The target is a PhoU domain-containing protein from Dictyobacter, and the binder is a nanobody, a single antibody domain that grips mainly with three loops, CDR1, CDR2 and CDR3.

Target sequence: MAGSQVAVLRQQIESICFSMNRGLSGLASGTARHTFIVHKHMELQSAQEQLAHVIGDEKSIVTMCEIYERSVVDG
Starting binder sequence: QVQLVESGGGLVQPGGRLRLSCAASGFTISSADMQWYRQSPGTERELVAAIEAGDGTTDYGDSVKGRFTISRDNAKTTVYLEMNSLKPEDTATYYCSAARSPFVYWGRGTQVTVSS

Predicted structure:
């Protein structure tokens, strides 16, 4: 059932977005912040690529963007 | 399409200077966190310098503070790395990156070799 695999990957993307949002709020400017930002975006890209294996490139990018936008709003 | 193209690398003697350029297209560079990373064979990429989206606050890795300066020119859509007092330890491939959530982008790198 591709649905449960998609749900797991969506949850991973949600967790990364939440961590990104919380970390940006808590870190002062500095090299730690910049490293955190880049590493979190790399994690997010990796999770999106895994999702793309299941639902395709376009749908996975749209899904990631929707989750990201929701995490900024719902914060 | 977002594209980052680094240039300005080369062979230079210790104590020398180089200026790296990262020509960006497909986005407004002041809207992204822009960084320079470097990597030597067998090592992980190391943050060299960063300039924040918006106000342009800059930060530097400890090994390059006082020697390197990051800047950006929004009109030319280009980020620079001024490298002074170069040491053999600075030898690496230098990469430009842009983080504009939820995306991260990398250039393909430019080689800097510091050797006599």
């Amino acid at each position: 059932m591709a649905g449960s695999q998609v749900a797991v990957l969506r949850q991973q993307i949600e967790s990364i977005c939440f961590s990104m949002n919380r970390g940006l709020s808590g870190l002062a400017s500095g090299t730690a912040r910049h490293t955190f930002i880049v590493h979190k975006h790399m994690e997010l890209q990796s999770a999106q690529e895994q999702l793309a294996h299941v639902i395709g490139d376009e749908k996975s990018i749209v899904t990631m963007c929707e989750i990201y936008e929701r995490s900024v709003v719902d914060g | 399409q977002v594209q980052l193209v680094e240039s300005g690398g080369g062979l230079v003697q210790p104590g020398g200077r180089l200026r790296l350029s990262c020509a960006a297209s497909g986005f407004t560079i002041s809207s992204a966190d822009m960084q320079w990373y470097r990597q030597s064979p067998g090592t992980e990429r190391e943050l060299v310098a960063a300039i924040e989206a918006g106000d342009g606050t800059t930060d530097y890795g400890d090994s390059v503070k006082g020697r390197f300066t990051i800047s950006r020119d929004n009109a030319k859509t280009t980020v620079y790395l001024e490298m002074n007092s170069l040491k053999p330890e600075d030898t690496a491939t230098y990469y430009c990156s842009a983080a504009r959530s939820p995306f991260v982008y990398w250039g393909r790198g430019t080689q800097v070799t510091v050797s006599s």

Residues are numbered sequentially along each chain as shown. Where does the binder sit? It lies across helices of the target, with Thr31, Arg33, His34, Val38 and His41 on one stretch and Ile61, Met64, Cys65 and Tyr68 on another. The binder's CDR3 reaches both: Ser101 meets His41 and Tyr68, Pro102 and Phe103 cover the Met64 region, and Val104 rests on His41. CDR2 works around His34, where Glu52 also pairs with Arg33. No binding has been measured here: the structures and the outcomes alike are computed predictions. Each trial changes the current template, which is replaced only when a variant is predicted to do better.

Begin with Phe103 to Asn in CDR3. The binder's Phe103 packs against the target's Ile61, Met64 and Cys65. Does the change reduce how well the binder is predicted to hold the target? Yes, the modelled hold is reduced, and the variant has no reliably placed interface. A likely reason is that Asn is smaller and polar, a poor replacement for an aromatic ring among greasy neighbors. The template keeps Phe103.

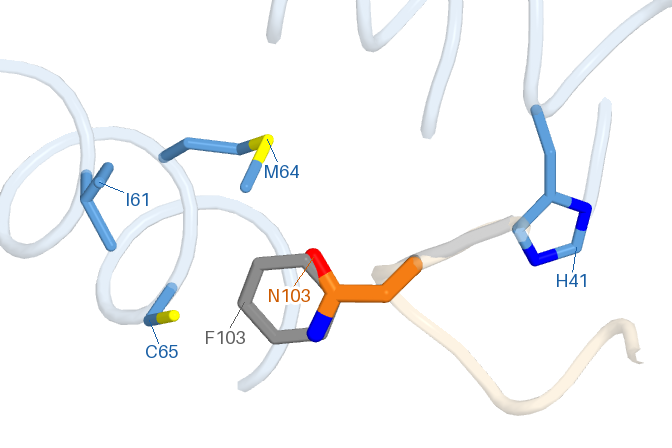
Phe103 to Asn, laid onto the earlier design's pose, with the old side chain gray, the new one orange and target residues His41, Ile61, Met64 and Cys65 blue. Throughout, dashed lines are the polar contacts of just the one model drawn; the text goes by what most predictions agree on, which may be fewer bonds.

Next comes Thr57 to Ser in CDR2, where Thr57 has no lasting contact with the target. Is predicted binding diminished in this variant? No, it is essentially undiminished. Ser57 makes no steady contact either, so a small change between two hydroxyl side chains probably has little to act on. The template stays as it is.

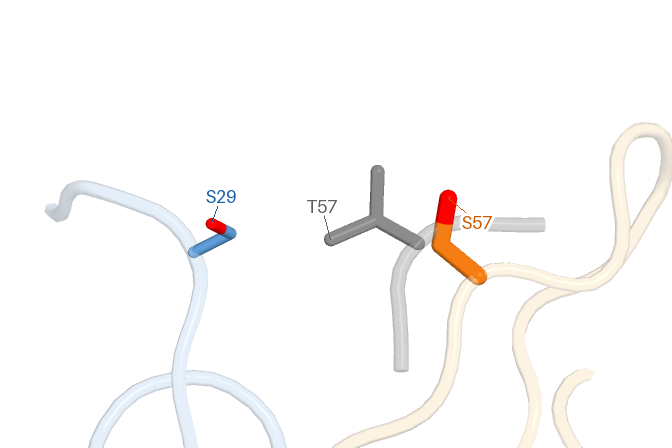
Thr57 to Ser, with target residue Ser29 drawn.

Now take Arg100 to Tyr, in CDR3 but without a steady partner on the target. Is this change predicted to be harmful or helpful to the complex? Neither; it is roughly neutral. Tyr100 finds no partner of its own, although the neighboring binder residue Ala99 now packs on the target's His41. That small gain apparently isn't enough to matter, and Arg100 remains.

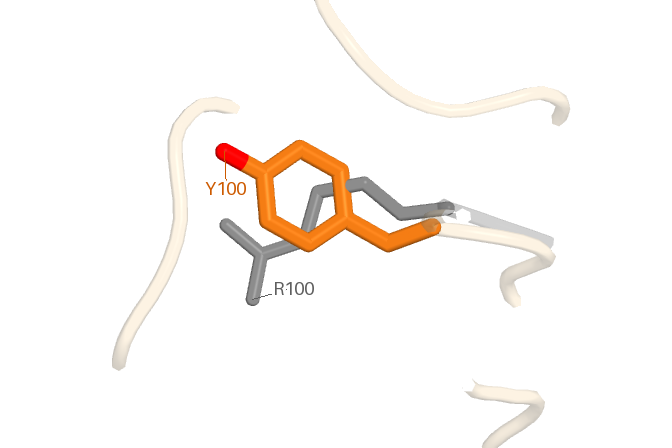
Arg100 to Tyr, with no target residue close enough to be drawn.

What about Val104 to Ile, also in CDR3? Val104 packs only on the target's His41. Does adding one carbon loosen the predicted hold? No, the hold is expected to become firmer. Ile104 reaches Val38, His41, Met42 and Gln45, and its backbone hydrogen-bonds to Gln45. The larger hydrophobic side chain probably fills this patch better. Ile104 enters the template.

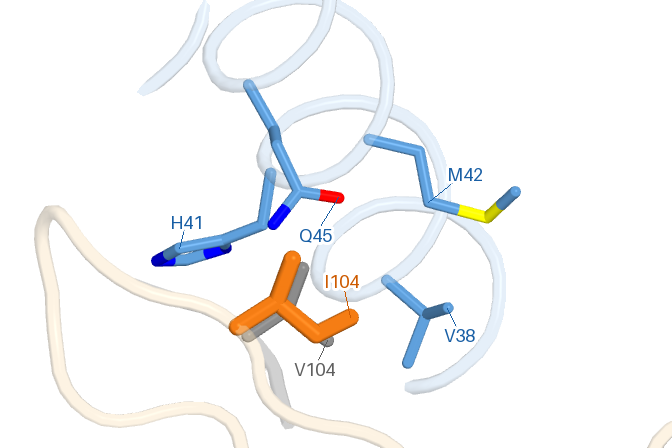
Val104 to Ile, with target residues Val38, His41, Met42 and Gln45 drawn.

The following trial turns Ser101 to Leu. In CDR3, Ser101 hydrogen-bonds to the target's His41 and packs on His41 and Tyr68. Is predicted binding diminished? Yes, severely, and the model no longer settles on a dependable arrangement. Leu cannot replace the hydrogen bond from the serine side chain, which may be part of the cost. Ser101 stays.

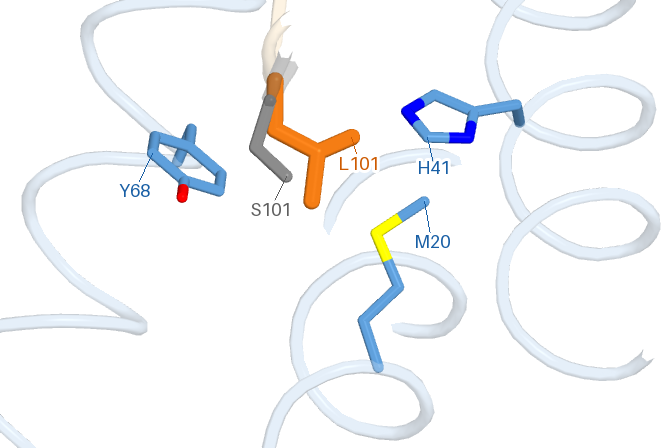
Ser101 to Leu, with target residues Met20, His41 and Tyr68 drawn.

One position along, Pro102 packs on the target's Met64 and Tyr68. Is Pro102 to Ser predicted to be harmful or helpful? Harmful, by a large margin, again with no trustworthy placement of the interface. Ser is smaller and more polar, so it probably covers this hydrophobic spot poorly; losing proline's rigidity may also matter. The template retains Pro102.

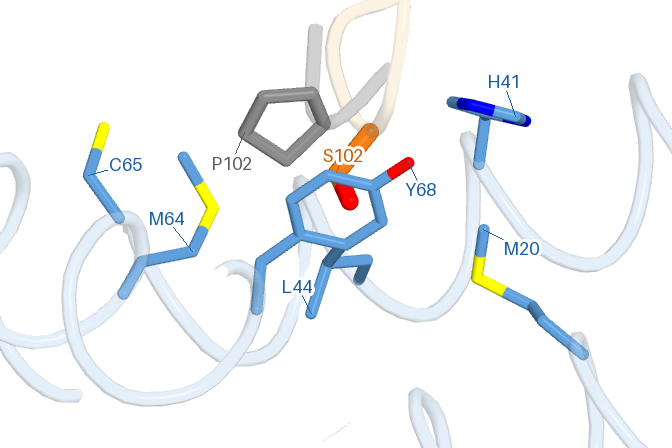
Pro102 to Ser, laid onto the earlier design's pose, with target residues Met20, His41, Leu44, Met64, Cys65 and Tyr68 drawn.

Move to CDR2, where Glu52 forms a salt bridge with the target's Arg33 and packs on His34. Does Glu52 to Val, which removes the charge, weaken the predicted hold? No, the hold is about the same. Val52 only grazes His34, and the salt bridge is gone. The inference is that this charge pair contributes little overall in the model. Even so, the variant is no better, so Glu52 remains.

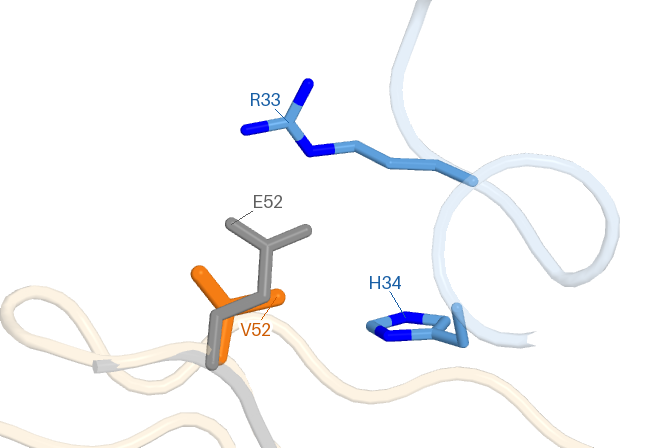
Glu52 to Val, with target residues Arg33 and His34 drawn.

The next trial makes two changes together: Thr28 to Ala in CDR1 and Glu52 to Ser in CDR2. Thr28 has no steady target contact, while Glu52 still has its salt bridge to Arg33 and its packing on His34. Is predicted binding diminished in the double variant? No; it is enhanced. Ala28 still touches nothing steadily, and Ser52 exchanges the salt bridge for a hydrogen bond to His34. That bond may help, but the pair was tried together, so neither change can claim the gain. Both enter the template.

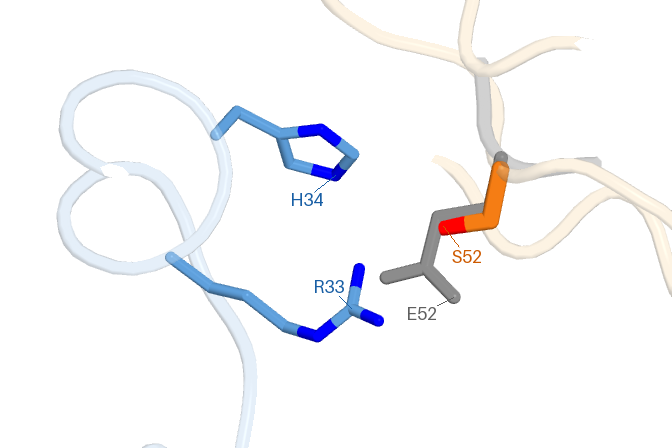
Glu52 to Ser, with target residues Arg33 and His34 drawn.

Back in CDR3, Ala99 packs on the target's His41. Is Ala99 to Val predicted to be harmful or helpful? Helpful, and by a large margin. Val99 keeps His41 and adds Ile37, while the binder's Pro102 also gains Cys65. The hydrogen bond from Ser52 to His34 disappears, yet the prediction improves anyway. A somewhat larger hydrophobic side chain probably suits the space beside Ile37. Val99 joins the template.

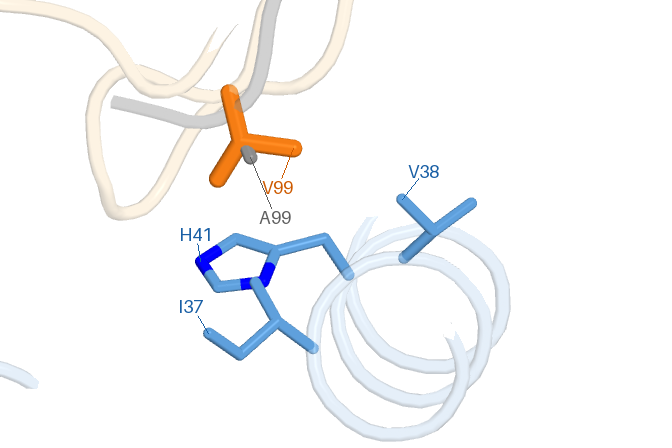
Ala99 to Val, with target residues Ile37, Val38 and His41 drawn.

With Ser52 now only brushing His34, consider Ser52 to Thr. Does the extra methyl group alter the predicted hold? Not noticeably. Thr52 makes the same faint contact with His34, which fits the flat result. Ser52 stays.

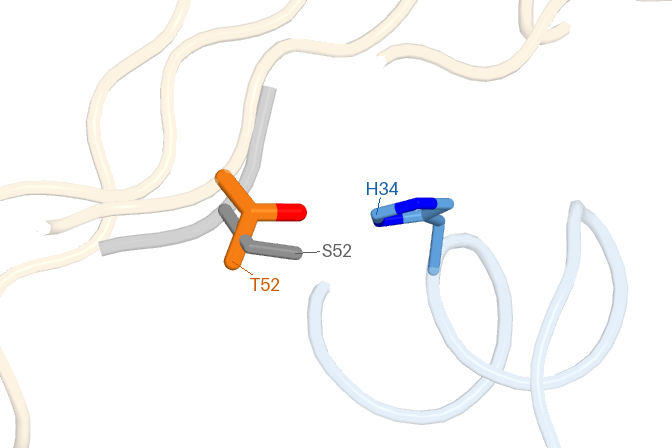
Ser52 to Thr, with target residue His34 drawn.

Would a ring do more at the same place? Ser52 to His starts from that same light touch on the target's His34. Is predicted binding diminished? No, it is undiminished, but it isn't improved either. His52 makes no more of its neighbor than Ser52 does, so size and aromaticity seem to bring little here. The template is unchanged.

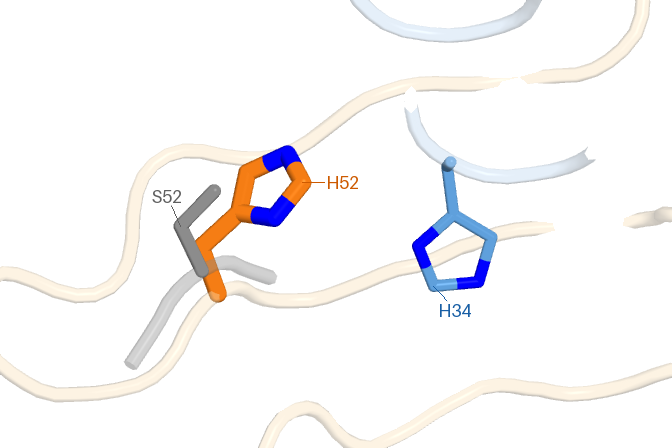
Ser52 to His, with target residue His34 drawn.

Phe103 returns, this time as Phe103 to Ser. In the current template it still packs on Ile61, Met64 and Cys65 of the target. Is the change predicted to be harmful or helpful? Harmful. Ser103 has only slight contact with His41 and Met64. As with Asn, a small polar side chain probably leaves the hydrophobic patch uncovered. Phe103 is kept.

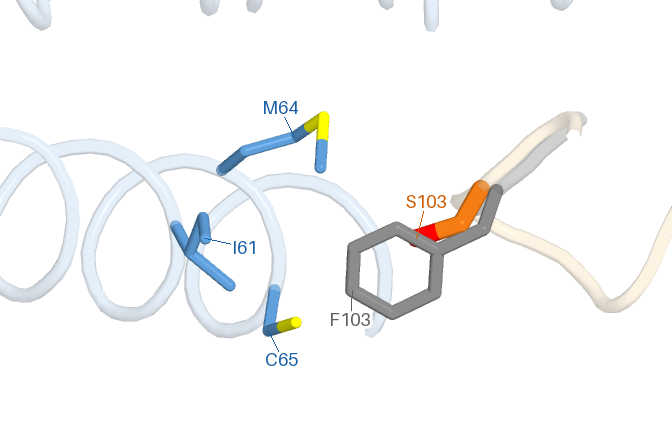
Phe103 to Ser, with target residues Ile61, Met64 and Cys65 drawn.

Ser101 to Leu also comes round again, now beside Ile104 and Val99. Ser101 still hydrogen-bonds to the target's His41 and packs on His41 and Tyr68. Does the newer template let Leu keep the predicted hold? No, the hold is again greatly reduced. This time Leu101 does pack on His41 and Tyr68, but its hydrogen bond is missing, and so is the one from Ile104's backbone to Gln45. Packing alone apparently cannot make up for lost polar contacts. Ser101 stays.

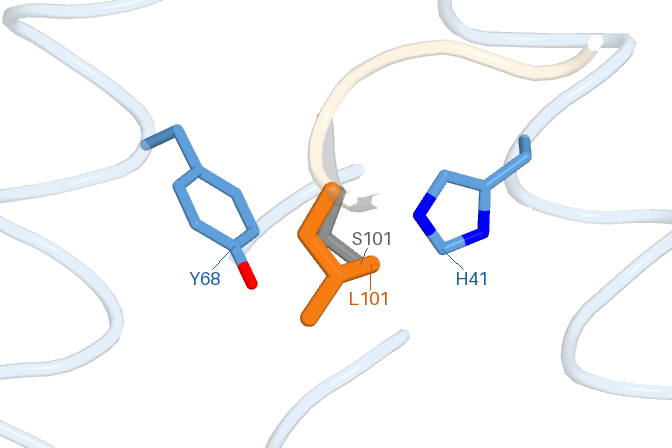
Ser101 to Leu in the newer template, with target residues His41 and Tyr68 drawn.

If Ile104 improves on Val, is something larger better still? Ile104 packs on the target's Val38, His41, Met42 and Gln45, and its backbone bonds to Gln45. Is predicted binding diminished by Ile104 to Phe? Yes, diminished. Phe104 keeps the backbone bond but no longer packs on Gln45. Val99 gains Val38, while the binder's Trp106 loses it. The ring is probably too bulky for this spot. Ile104 remains.

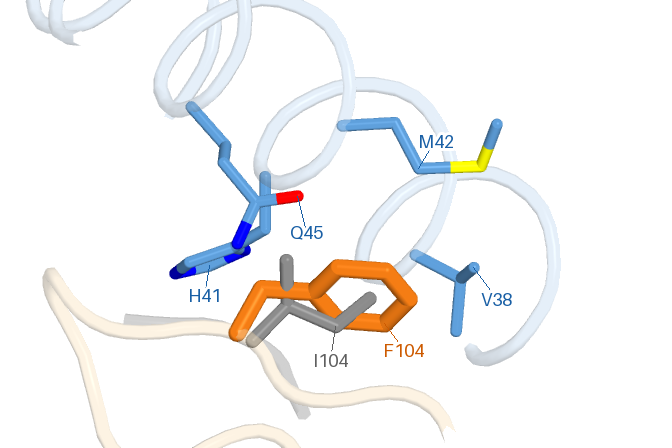
Ile104 to Phe, with target residues Val38, His41, Met42 and Gln45 drawn.

Ser52 to Asn tries an amide beside the target's His34, which Ser52 touches only lightly. Is it predicted to be harmful or helpful? Neither; roughly neutral. Asn52 has the same light touch. Elsewhere, the binder's Leu47 gains packing on His34 and Val99 loses Ile37, shifts that may offset each other. Ser52 stays in the template.

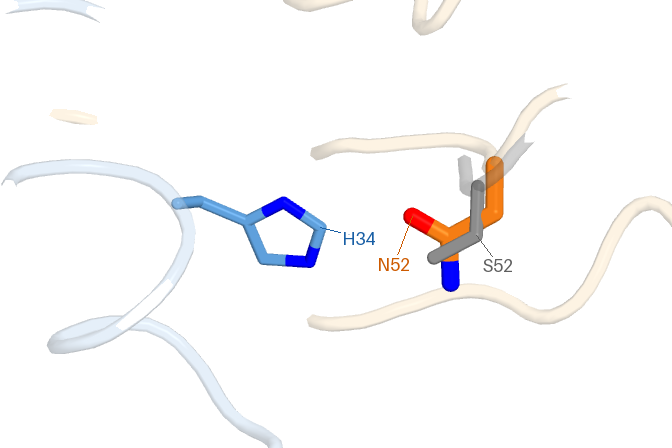
Ser52 to Asn, with target residue His34 drawn.

Asp59, at the far end of CDR2, packs on the target's Gly30 and His34 and hydrogen-bonds to His34. Does Asp59 to Lys, which reverses the charge, reduce the predicted hold? Yes, drastically, and no believable interface emerges. A positive side chain near the target's Arg33 probably meets repulsion where the negative Asp did not. Asp59 is retained.

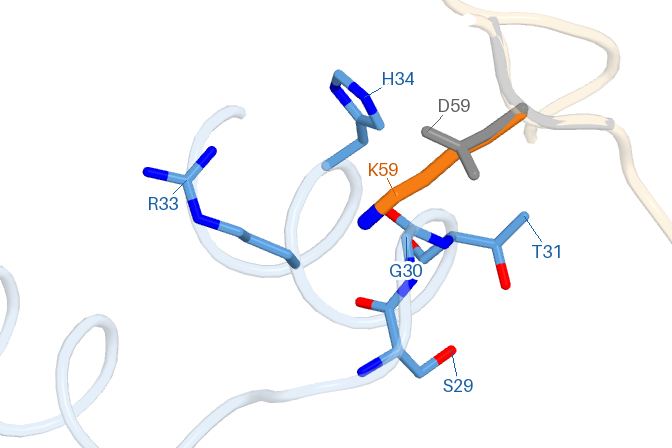
Asp59 to Lys, laid onto the earlier design's pose, with target residues Ser29, Gly30, Thr31, Arg33 and His34 drawn.

Ala50, also in CDR2, packs on the target's His34. Is predicted binding diminished when Ala50 to Gly removes that small methyl group? No; it is enhanced. Gly50 hardly contacts His34, but the binder's Gln35 now packs on it and hydrogen-bonds to it, and the binder's Asp33 forms a salt bridge with the target's Arg33. Asp59's hydrogen bond to His34 and Pro102's contact with Cys65 are lost. The smaller residue may make room for a closer fit around His34. Gly50 enters the template.

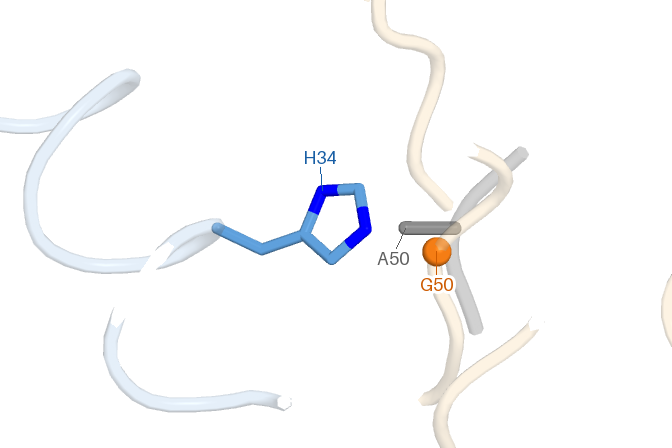
Ala50 to Gly, with target residue His34 drawn.

Finally, two changes arrive together: Gln35 to Glu in CDR1 and Gly50 to Ser in CDR2. Gln35 hydrogen-bonds to the target's His34 and packs on His34 and Val38, while Gly50 makes little contact. Is the pair predicted to be harmful or helpful? Harmful. Glu35 and Ser50 both bond to His34, and Asp59 regains its bond there, but Glu35 loses Val38 and the salt bridge from Asp33 to Arg33 vanishes. More hydrogen bonds to one histidine evidently don't guarantee a better prediction, and the trial cannot say which change does the damage. The template stands.

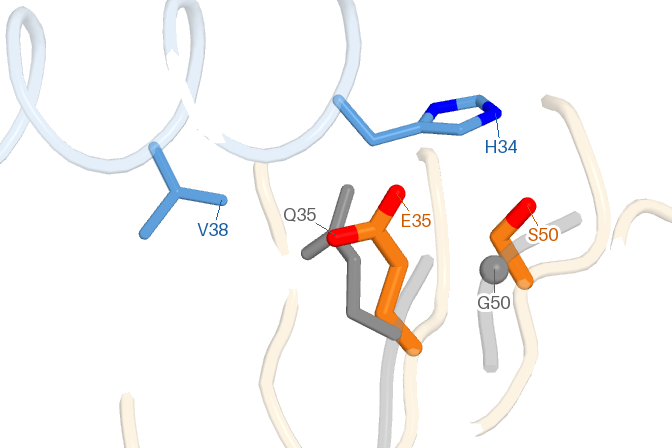
Gln35 to Glu and Gly50 to Ser, with target residues His34 and Val38 drawn.

The best design overall is therefore the template with Ala28, Gly50, Ser52, Val99 and Ile104, predicted to bind far better than the starting nanobody.

Final binder sequence: QVQLVESGGGLVQPGGRLRLSCAASGFAISSADMQWYRQSPGTERELVAGISAGDGTTDYGDSVKGRFTISRDNAKTTVYLEMNSLKPEDTATYYCSAVRSPFIYWGRGTQVTVSS

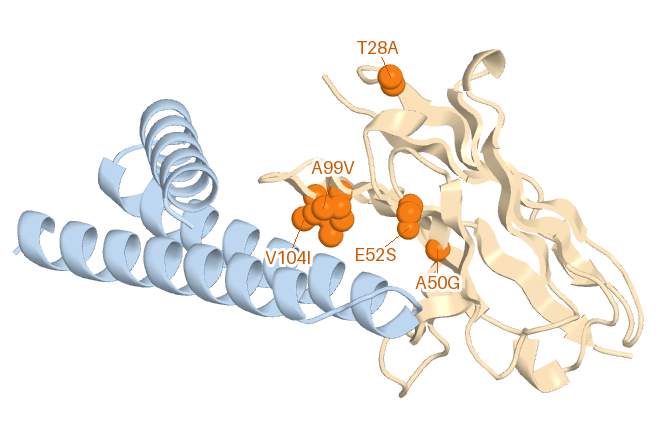
The whole final complex, with the target pale blue, the binder pale orange and the side chains that differ from the start shown as orange spheres.

What does this target want from a binder, as far as the predictions go? Above all, a well-fitted CDR3. They favor a large aromatic at 103, against Ile61, Met64 and Cys65, where both small polar replacements do worse. They favor Pro at 102 and Ser at 101, where Leu fails in two different templates. At 99, Val beats Ala; at 104, Ile beats both the smaller Val and the bulkier Phe. So the advice is to fill the hydrophobic patches, but not to overfill them.

Around His34 and Arg33, the predictions favor a negative Asp at 59 and warn against a positive Lys. They favor Gly over Ala at 50, and keeping Gln35 with Gly50, though the effects of Glu35 and Ser50 remain entangled. Position 52 is forgiving: Val does as well as Glu, and Thr, His and Asn do as well as Ser. Ser52's own benefit is unproven, because it arrived with Ala28. Positions 57 and 100, which lack steady contacts, each tolerate the one change tried and offer no evident gain.